User: How does this starting minibinder sit on its target, an Lrp/AsnC ligand binding domain-containing protein from Nitrososphaerota?

Target: MNKAFVLLNVKSGYEDSIKDALKKIRGVTISHAIYGKYDFMITMESSTQDELKIDIFALRKMTGVTSTLSMIVIE

Starting binder: MTIKEELLEVIEEHRGIITVDEPNSVRIEEKGDRVYIFAKVNHEGLTEKEIFDKTISFGSDLLDVALKFGYPDVIIEAGKKKFPITNYQ

Folding the sequences together gives this model.
Amino acid sequence: MNKAFVLLNVKSGYEDSIKDALKKIRGVTISHAIYGKYDFMITMESSTQDELKIDIFALRKMTGVTSTLSMIVIE
Amino acid sequence: MTIKEELLEVIEEHRGIITVDEPNSVRIEEKGDRVYIFAKVNHEGLTEKEIFDKTISFGSDLLDVALKFGYPDVIIEAGKKKFPITNYQ
Repeated sequence: MNKAFVLLNVKSGYEDSIKDALKKIRGVTISHAIYGKYDFMITMESSTQDELKIDIFALRKMTGVTSTLSMIVIE
Repeated sequence: MTIKEELLEVIEEHRGIITVDEPNSVRIEEKGDRVYIFAKVNHEGLTEKEIFDKTISFGSDLLDVALKFGYPDVIIEAGKKKFPITNYQ
């Protein structure tokens, strides 16, 4: 199983819509709204590394996401 | 300075968690609006919390550079070593 840890920043006012959208994204196993430099902390799992990268890209495309930091565990 | 040169400076600043073998140990690729960093992560002698905190600090500094050059997304692939994944509350 391929895993990633992702931090998101979002535009002010998009927090609730992003929270809801994260529930619909394939591969998201845990999501938390957090305080500090980043707005959301997310864990993801997928069966292949290629699928994992596609799923991370889907996070990036959500309306209101301004930047992402992704850390992919390679096994 | 180029984006690659600035990213390498960040990697040097984080020597305590990043092992860089000159010149073959780090690969930096720009694809579209994303920056990929393929680097070996050293976690010997650190607790899981310390590794997590240092990895976040490392990634955050890389994203700051990437944003300066117009790249809103950074992806780090931790070569032979695993990033610890923890629940963050």

Reply: The binder's third strand pairs with the target strand running from Thr68 to Ile72. Its second helix lies against the target's Phe5, Leu7, Tyr38 and Met71, while acidic side chains meet the target's Lys37, Lys53 and Arg60. Every structure and outcome here is computed, not measured. Each step alters the template, meaning the best binder so far.

User: Would isoleucine 85 to valine tighten or loosen the grip on the target?

Reply: Tighten it, by prediction, so it enters the template. Ile85, in the fourth strand, touches the target's Thr43, whereas the shorter valine has no lasting partner. Binder Ile75 gains contact with target Phe57, but other contacts lapse, leaving the cause unclear.

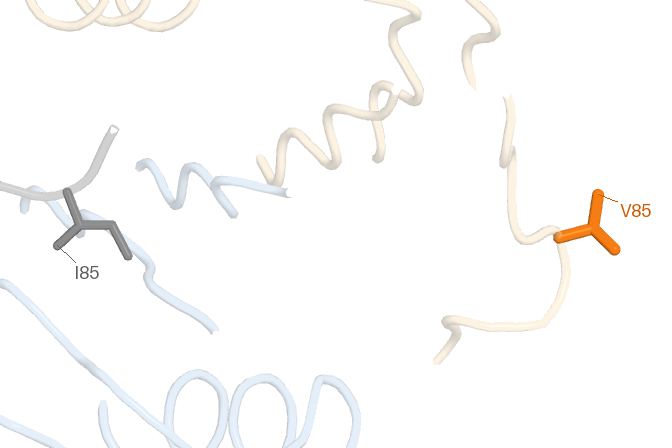
Isoleucine 85 to valine, with no target residue near enough to draw; close-ups show old side chains gray, new ones orange and target residues blue. Dashes in these pictures mark polar contacts in a single prediction; the text counts only contacts that most of the models share.

User: Do isoleucine 56 to leucine and aspartate 73 to histidine strengthen or weaken the complex?

Reply: They weaken it greatly in the prediction, which finds no reliable placement. The helix's Ile56 rests on target Met71, and the strand's Asp73 forms a salt bridge with target Arg60 and hydrogen bonds with target Thr68. Losing that carboxylate may matter, though either substitution could be responsible.

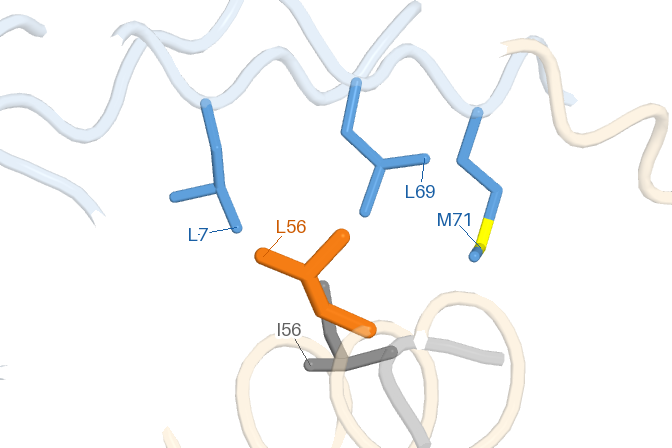
Isoleucine 56 to leucine, with target Leu7, Leu69 and Met71.

User: Does proline 72 to tryptophan cost us anything in binding?

Reply: Yes, much predicted binding is lost. Just before the third strand, tryptophan keeps proline's contacts with target Ser67 and Thr68 and also reaches Arg60. However, binder Asp73 loses its bond to the target's Thr68 backbone, suggesting that the small, rigid proline positions its neighbor better.

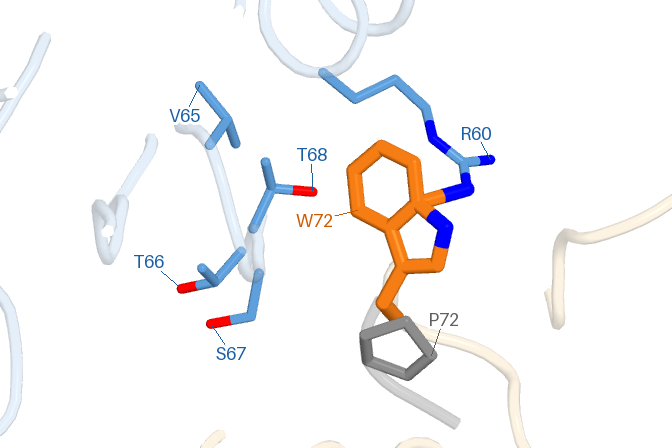
Proline 72 to tryptophan, with target Arg60, Ser67 and Thr68.

User: Might a variant with threonine 19 to isoleucine and isoleucine 76 to valine be expected to bind more poorly?

Reply: No, it is predicted to bind better, and both substitutions carry forward. Loop position 19 makes no steady contact either way. Val76 keeps the backbone bonds to target Ser70 and Ile72 but no longer leans on Met71. Binder Lys80 gains contact with target Val73 and a salt bridge to target Glu75, which may help, though neither substitution can be credited alone.

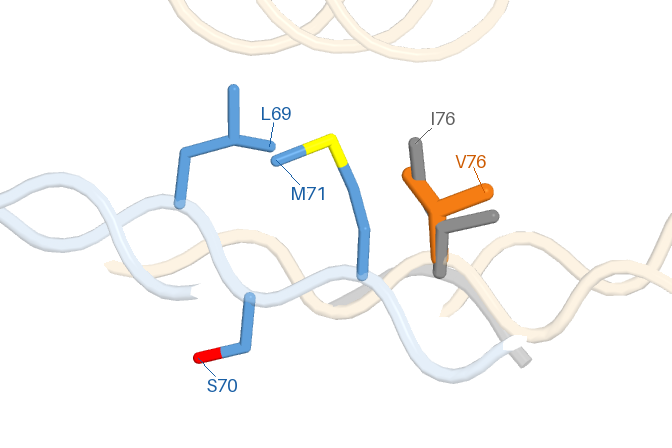
Isoleucine 76 to valine, with target Leu69, Ser70 and Met71.

User: Would aspartate 73 to glutamate with alanine 78 to serine tighten or loosen the grip?

Reply: Loosen it sharply, the prediction says. Ser78 retains the backbone bonds to target Ile72 and Ile74, but Glu73 loses the bond to target Thr68's backbone. The binder shifts, and its helix gives up contacts with target Phe5 and Met71. Glutamate preserves the charge, so its extra length may be the trouble.

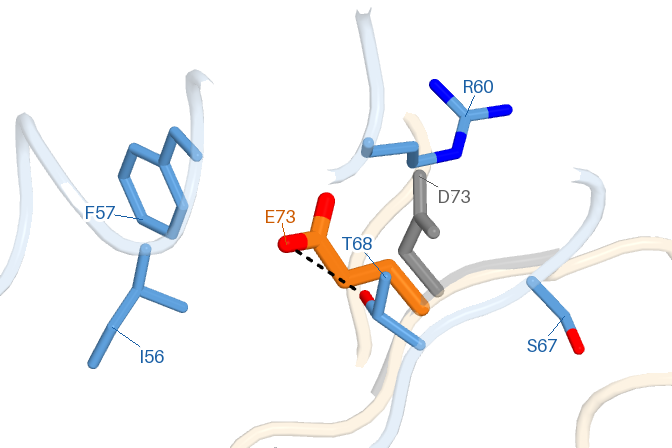
Aspartate 73 to glutamate, with target Arg60, Ser67 and Thr68.

User: Do valine 74 to lysine, alanine 78 to leucine and lysine 81 to methionine strengthen or weaken the complex?

Reply: They are predicted to weaken it severely, and no dependable arrangement emerges. In the template, Val74 and Ala78 both pair with the target's strand, while the loop's Lys81 only grazes target Glu75. Val74 also sits against target Leu69, a plausibly poor spot for a charge.

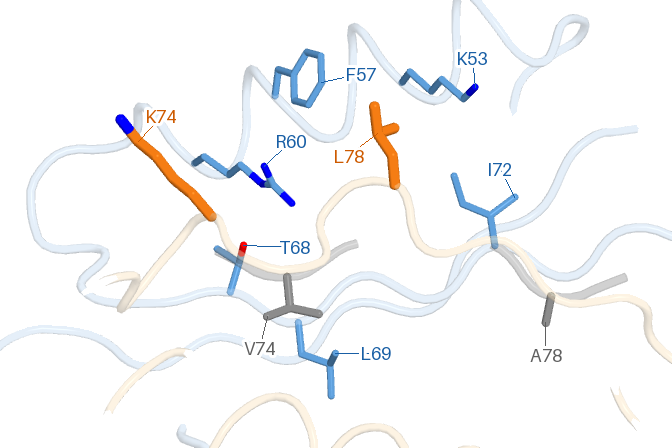
Alanine 78 to leucine and valine 74 to lysine, overlaid on the template's pose, with target Thr68, Leu69 and Ile72.

User: Do serine 60 to phenylalanine and lysine 81 to arginine cost us anything?

Reply: Yes, a large loss is predicted. The helix's Ser60 hydrogen-bonds to target Lys37 and Tyr38, and phenylalanine trades that for contact with the target's Leu7, Tyr35, Tyr38 and Leu69. Arg81 finds no steady partner, and binder Lys80 loses its salt bridge. The new nonpolar contacts apparently fail to compensate.

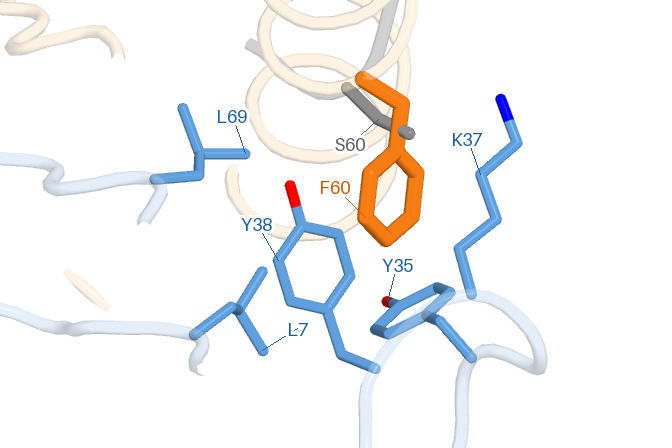
Serine 60 to phenylalanine, with target Leu7, Tyr35, Lys37, Tyr38 and Leu69.

User: Might tyrosine 36 to phenylalanine with leucine 67 to isoleucine be expected to bind more poorly?

Reply: No, predicted binding is similar, so the template stays. Without the hydroxyl, the second strand's ring lies more fully against target Phe57, while helix position 67 still only brushes target Ser67. The helix gains contacts with the target's Leu7, Tyr38 and Thr68 but loses Met71, perhaps an even trade.

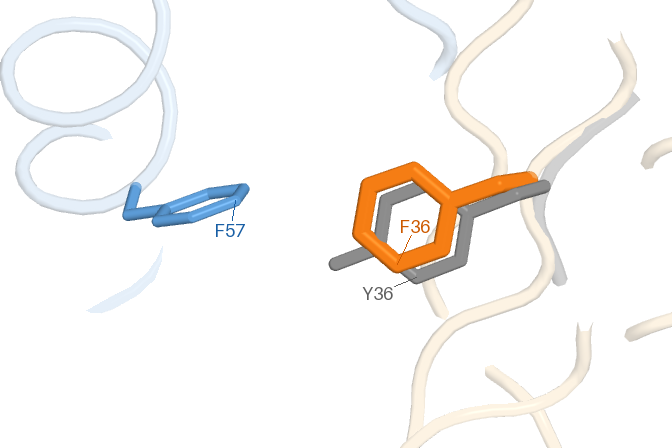
Tyrosine 36 to phenylalanine, with target Phe57.

User: Would leucine 63 to phenylalanine, aspartate 64 to leucine and aspartate 73 to asparagine tighten or loosen the grip?

Reply: Loosen it greatly, as modelled. The helix's Phe63 spreads beyond target Tyr38 to neighbors including Leu7 and Leu69, but Leu64 cannot keep the salt bridge to target Lys37. Asn73 still bonds to target Thr68, yet loses contact with that residue's backbone and with Arg60. The binder shifts, possibly because both carboxylates are gone.

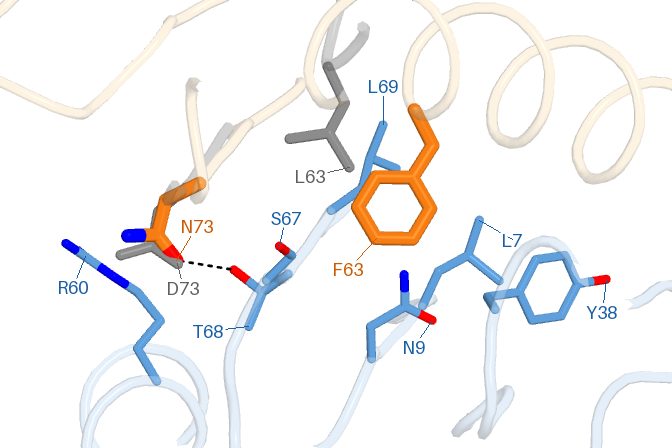
Leucine 63 to phenylalanine and aspartate 73 to asparagine, with target Tyr38, Arg60, Thr68 and Leu69.

User: Do valine 74 to leucine and isoleucine 75 to glutamate strengthen or weaken the complex?

Reply: They weaken the modelled complex substantially. Leu74 keeps valine's backbone bonds and its contact with target Leu69. Position 75 leaves target Phe57 for a salt bridge with Arg60 and contact with Ile72, and binder Ile56 loses target Met71. These contacts hardly explain so large a drop.

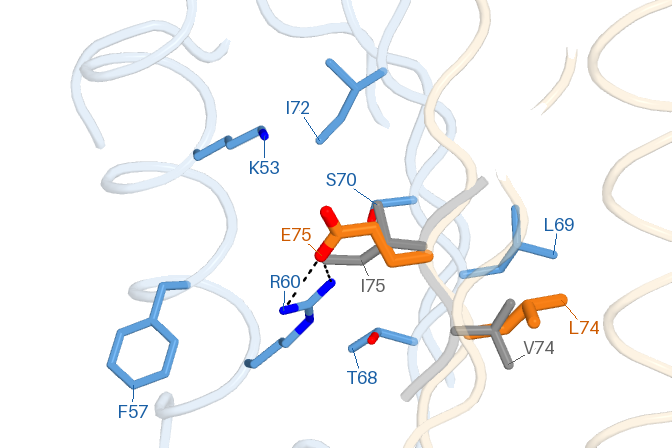
Valine 74 to leucine and isoleucine 75 to glutamate, with target Phe57, Arg60, Leu69 and Ile72.

User: Do arginine 34 to asparagine and alanine 39 to valine cost us anything?

Reply: Yes, predicted binding falls. Both lie in the second strand, where position 39 has no regular target contact before or after. Arg34 rests on target Phe57, whereas the shorter asparagine hydrogen-bonds to target Arg60. That may be a poor exchange, or valine may disturb the binder's fold.

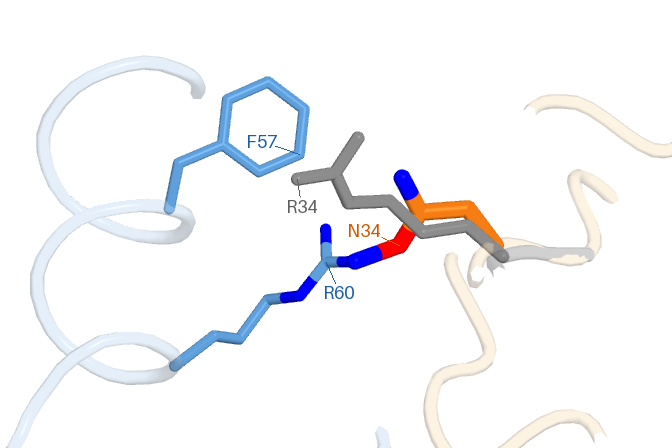
Arginine 34 to asparagine, with target Phe57 and Arg60.

User: Might glutamate 77 to lysine with proline 84 to serine be expected to bind more poorly?

Reply: Yes, far poorer binding is expected. Glu77 forms a salt bridge with target Lys53 and touches Ile72; lysine does neither, probably repelled by the like charge. In the fourth strand, Ser84 gains a backbone bond to target Ile72 and more contact with Ile74, but binder Lys80 loses its hold on target Val73 and Ile74.

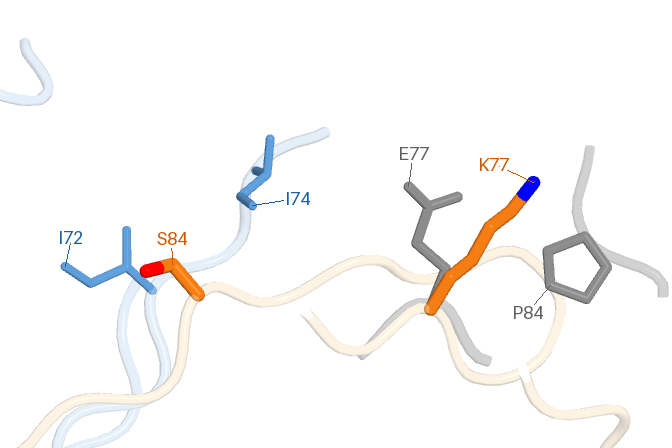
Glutamate 77 to lysine and proline 84 to serine, with target Ile72 and Ile74.

User: Would isoleucine 75 to glutamate alone tighten or loosen the grip?

Reply: Loosen it, by prediction. Glutamate again bridges to target Arg60 and touches Ile72, but both it and binder Arg34 leave target Phe57, which may outweigh the new charge pair. The loss is milder than with Leu74 alongside, suggesting that leucine carries its own penalty.

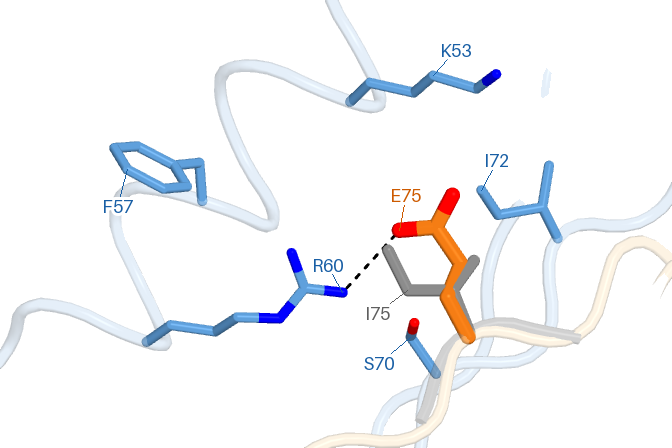
Isoleucine 75 to glutamate, with target Phe57, Arg60 and Ile72.

User: Do isoleucine 75 to glutamate, valine 76 to isoleucine and asparagine 87 to leucine together strengthen or weaken the complex?

Reply: They strengthen it in the prediction, and all three join the template. Glu75 makes the same exchange as before, Ile76 keeps the backbone pairing, and fourth-strand position 87 still has no steady partner. Binder Leu63, Val74 and Tyr88 gain contacts with target Ser67, Ser70 and Arg60, respectively. Since Glu75 alone fares worse, the benefit seems to need one or both companions.

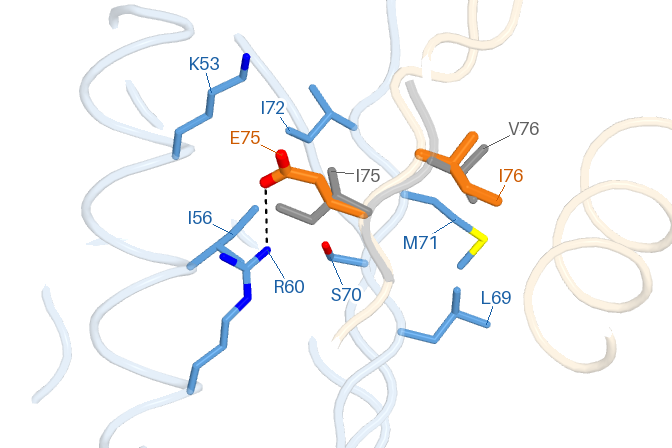
Valine 76 to isoleucine and isoleucine 75 to glutamate, with target Arg60, Ser70, Met71 and Ile72.

User: Do serine 60 to tyrosine, proline 72 to histidine and aspartate 73 to tryptophan cost us anything?

Reply: Yes, the predicted loss is heavy, with no trustworthy docking. Three aromatic side chains replace compact residues: Ser60 at target Tyr38, Pro72 at target Ser67, and Asp73 at target Arg60 and Thr68. Crowding and lost hydrogen bonds are plausible causes.

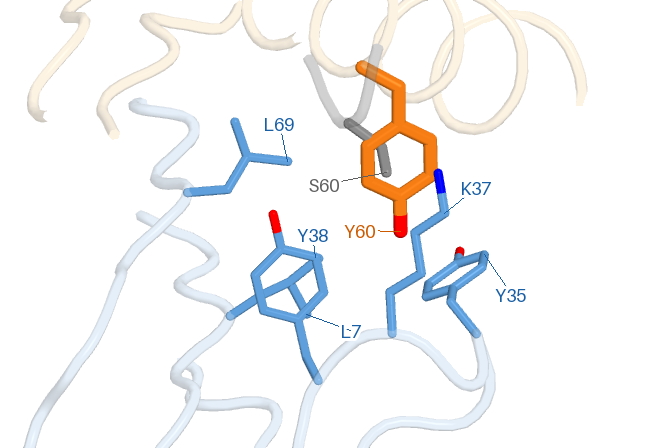
Serine 60 to tyrosine, with target Tyr35, Lys37 and Tyr38.

User: Might aspartate 73 to glutamate with glutamate 75 to methionine be expected to bind more poorly?

Reply: Yes, it is expected to bind much more poorly. Glu73 still touches target Arg60 but loses the hydrogen bonds to Thr68. Met75 lies against the target's Ile56 and Ile72, giving up the Arg60 salt bridge. Earlier templates manage with a nonpolar residue at 75, so suspicion falls more on Glu73.

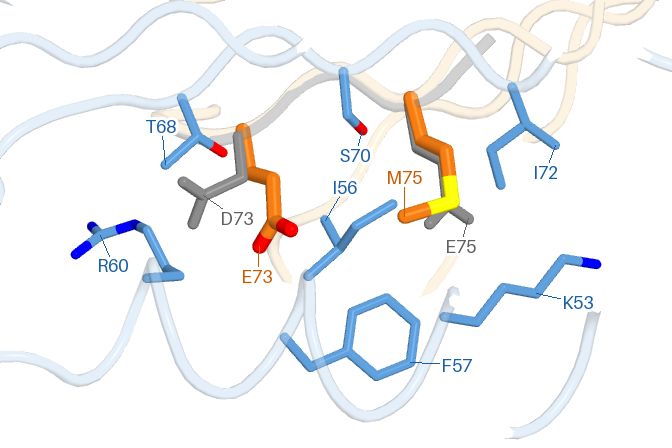
Glutamate 75 to methionine and aspartate 73 to glutamate, with target Ile56, Arg60, Thr68 and Ile72.

User: Would leucine 63 to valine, valine 74 to tryptophan and isoleucine 76 to methionine tighten or loosen the grip?

Reply: Loosen it drastically, as computed. The strand pairing slips: Met76 takes over Val74's contacts with target Thr68, Leu69 and Ser70, while Trp74 moves toward target Tyr38 and Ser67. Val63 leaves those two for target Lys37. Tryptophan may be too bulky for valine's place.

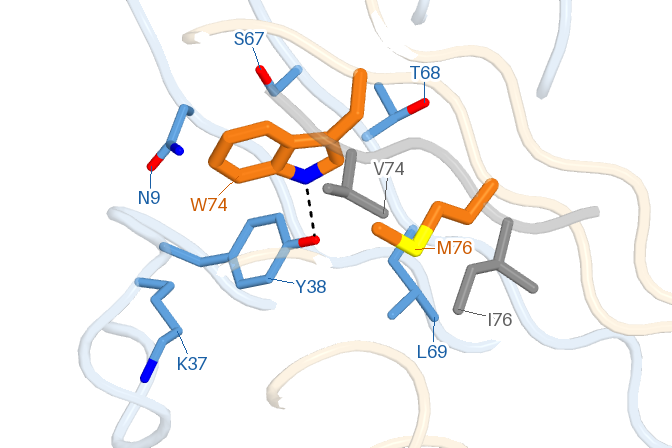
Valine 74 to tryptophan and isoleucine 76 to methionine, with target Tyr38, Ser67, Thr68 and Leu69.

User: Do isoleucine 56 to valine, leucine 63 to phenylalanine and aspartate 64 to glutamate strengthen or weaken the complex?

Reply: They weaken it, by prediction. Along the helix, Val56 keeps target Met71 and adds Tyr35, Phe63 adds target Thr68 and Leu69, and Glu64 preserves the salt bridge to target Lys37. With contacts gained rather than lost, the decline has no evident explanation.

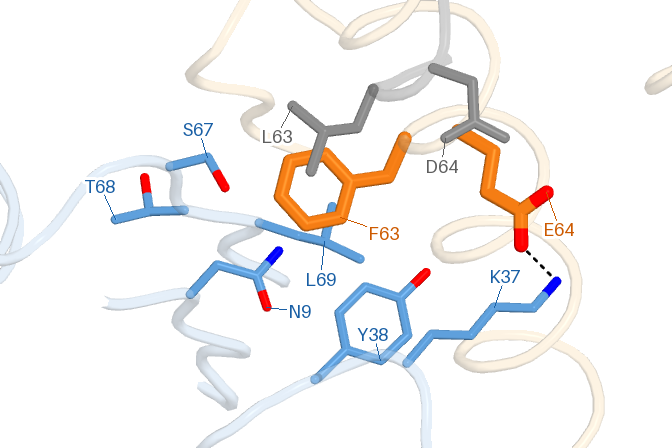
Leucine 63 to phenylalanine and aspartate 64 to glutamate, with target Lys37, Tyr38, Thr68 and Leu69.

User: Which design comes out best, and what does this target want?

Reply: The best carries Ile19, Glu75, Val85 and Leu87, with position 76 back to isoleucine. It is predicted to bind far better than the start, through a confidently modelled interface.

Final binder: MTIKEELLEVIEEHRGIIIVDEPNSVRIEEKGDRVYIFAKVNHEGLTEKEIFDKTISFGSDLLDVALKFGYPDVEIEAGKKKFPVTLYQ

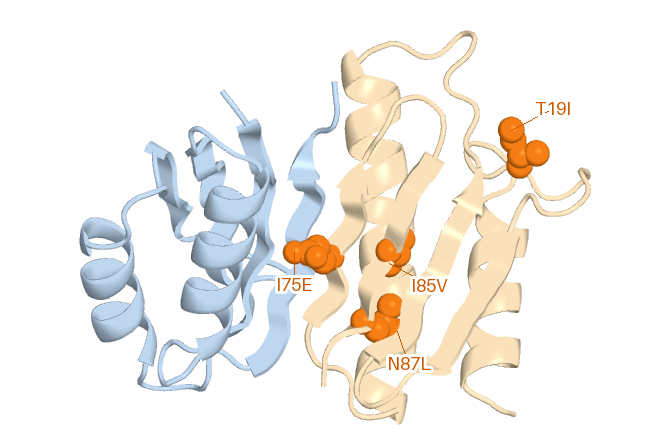
The final complex, with the target pale blue, the binder pale orange and side chains that differ from the start as orange spheres.

The predictions favor a binder whose residues 72 to 78 pair, in register, with the target's strand from Thr68 to Ile74. That means compact Pro72, short acidic Asp73 at target Thr68 and Arg60, and modest, nonpolar Val74 against target Leu69. Every variant replacing Asp73 fares far worse, though each carries other substitutions too. Binder Glu77 complements target Lys53, while binder Glu75 at target Arg60 is favored only in combination.

On the helix, the predictions favor nonpolar Phe52, Ile56 and Leu63 against the target's Phe5, Met71 and Tyr38, respectively, with small polar Ser60 at target Tyr38 and acidic Asp64 at target Lys37. They argue against large rings at binder positions 60, 63 and 72 to 74, against lysine at 74 or 77, and against assuming that more contacts mean a higher predicted affinity.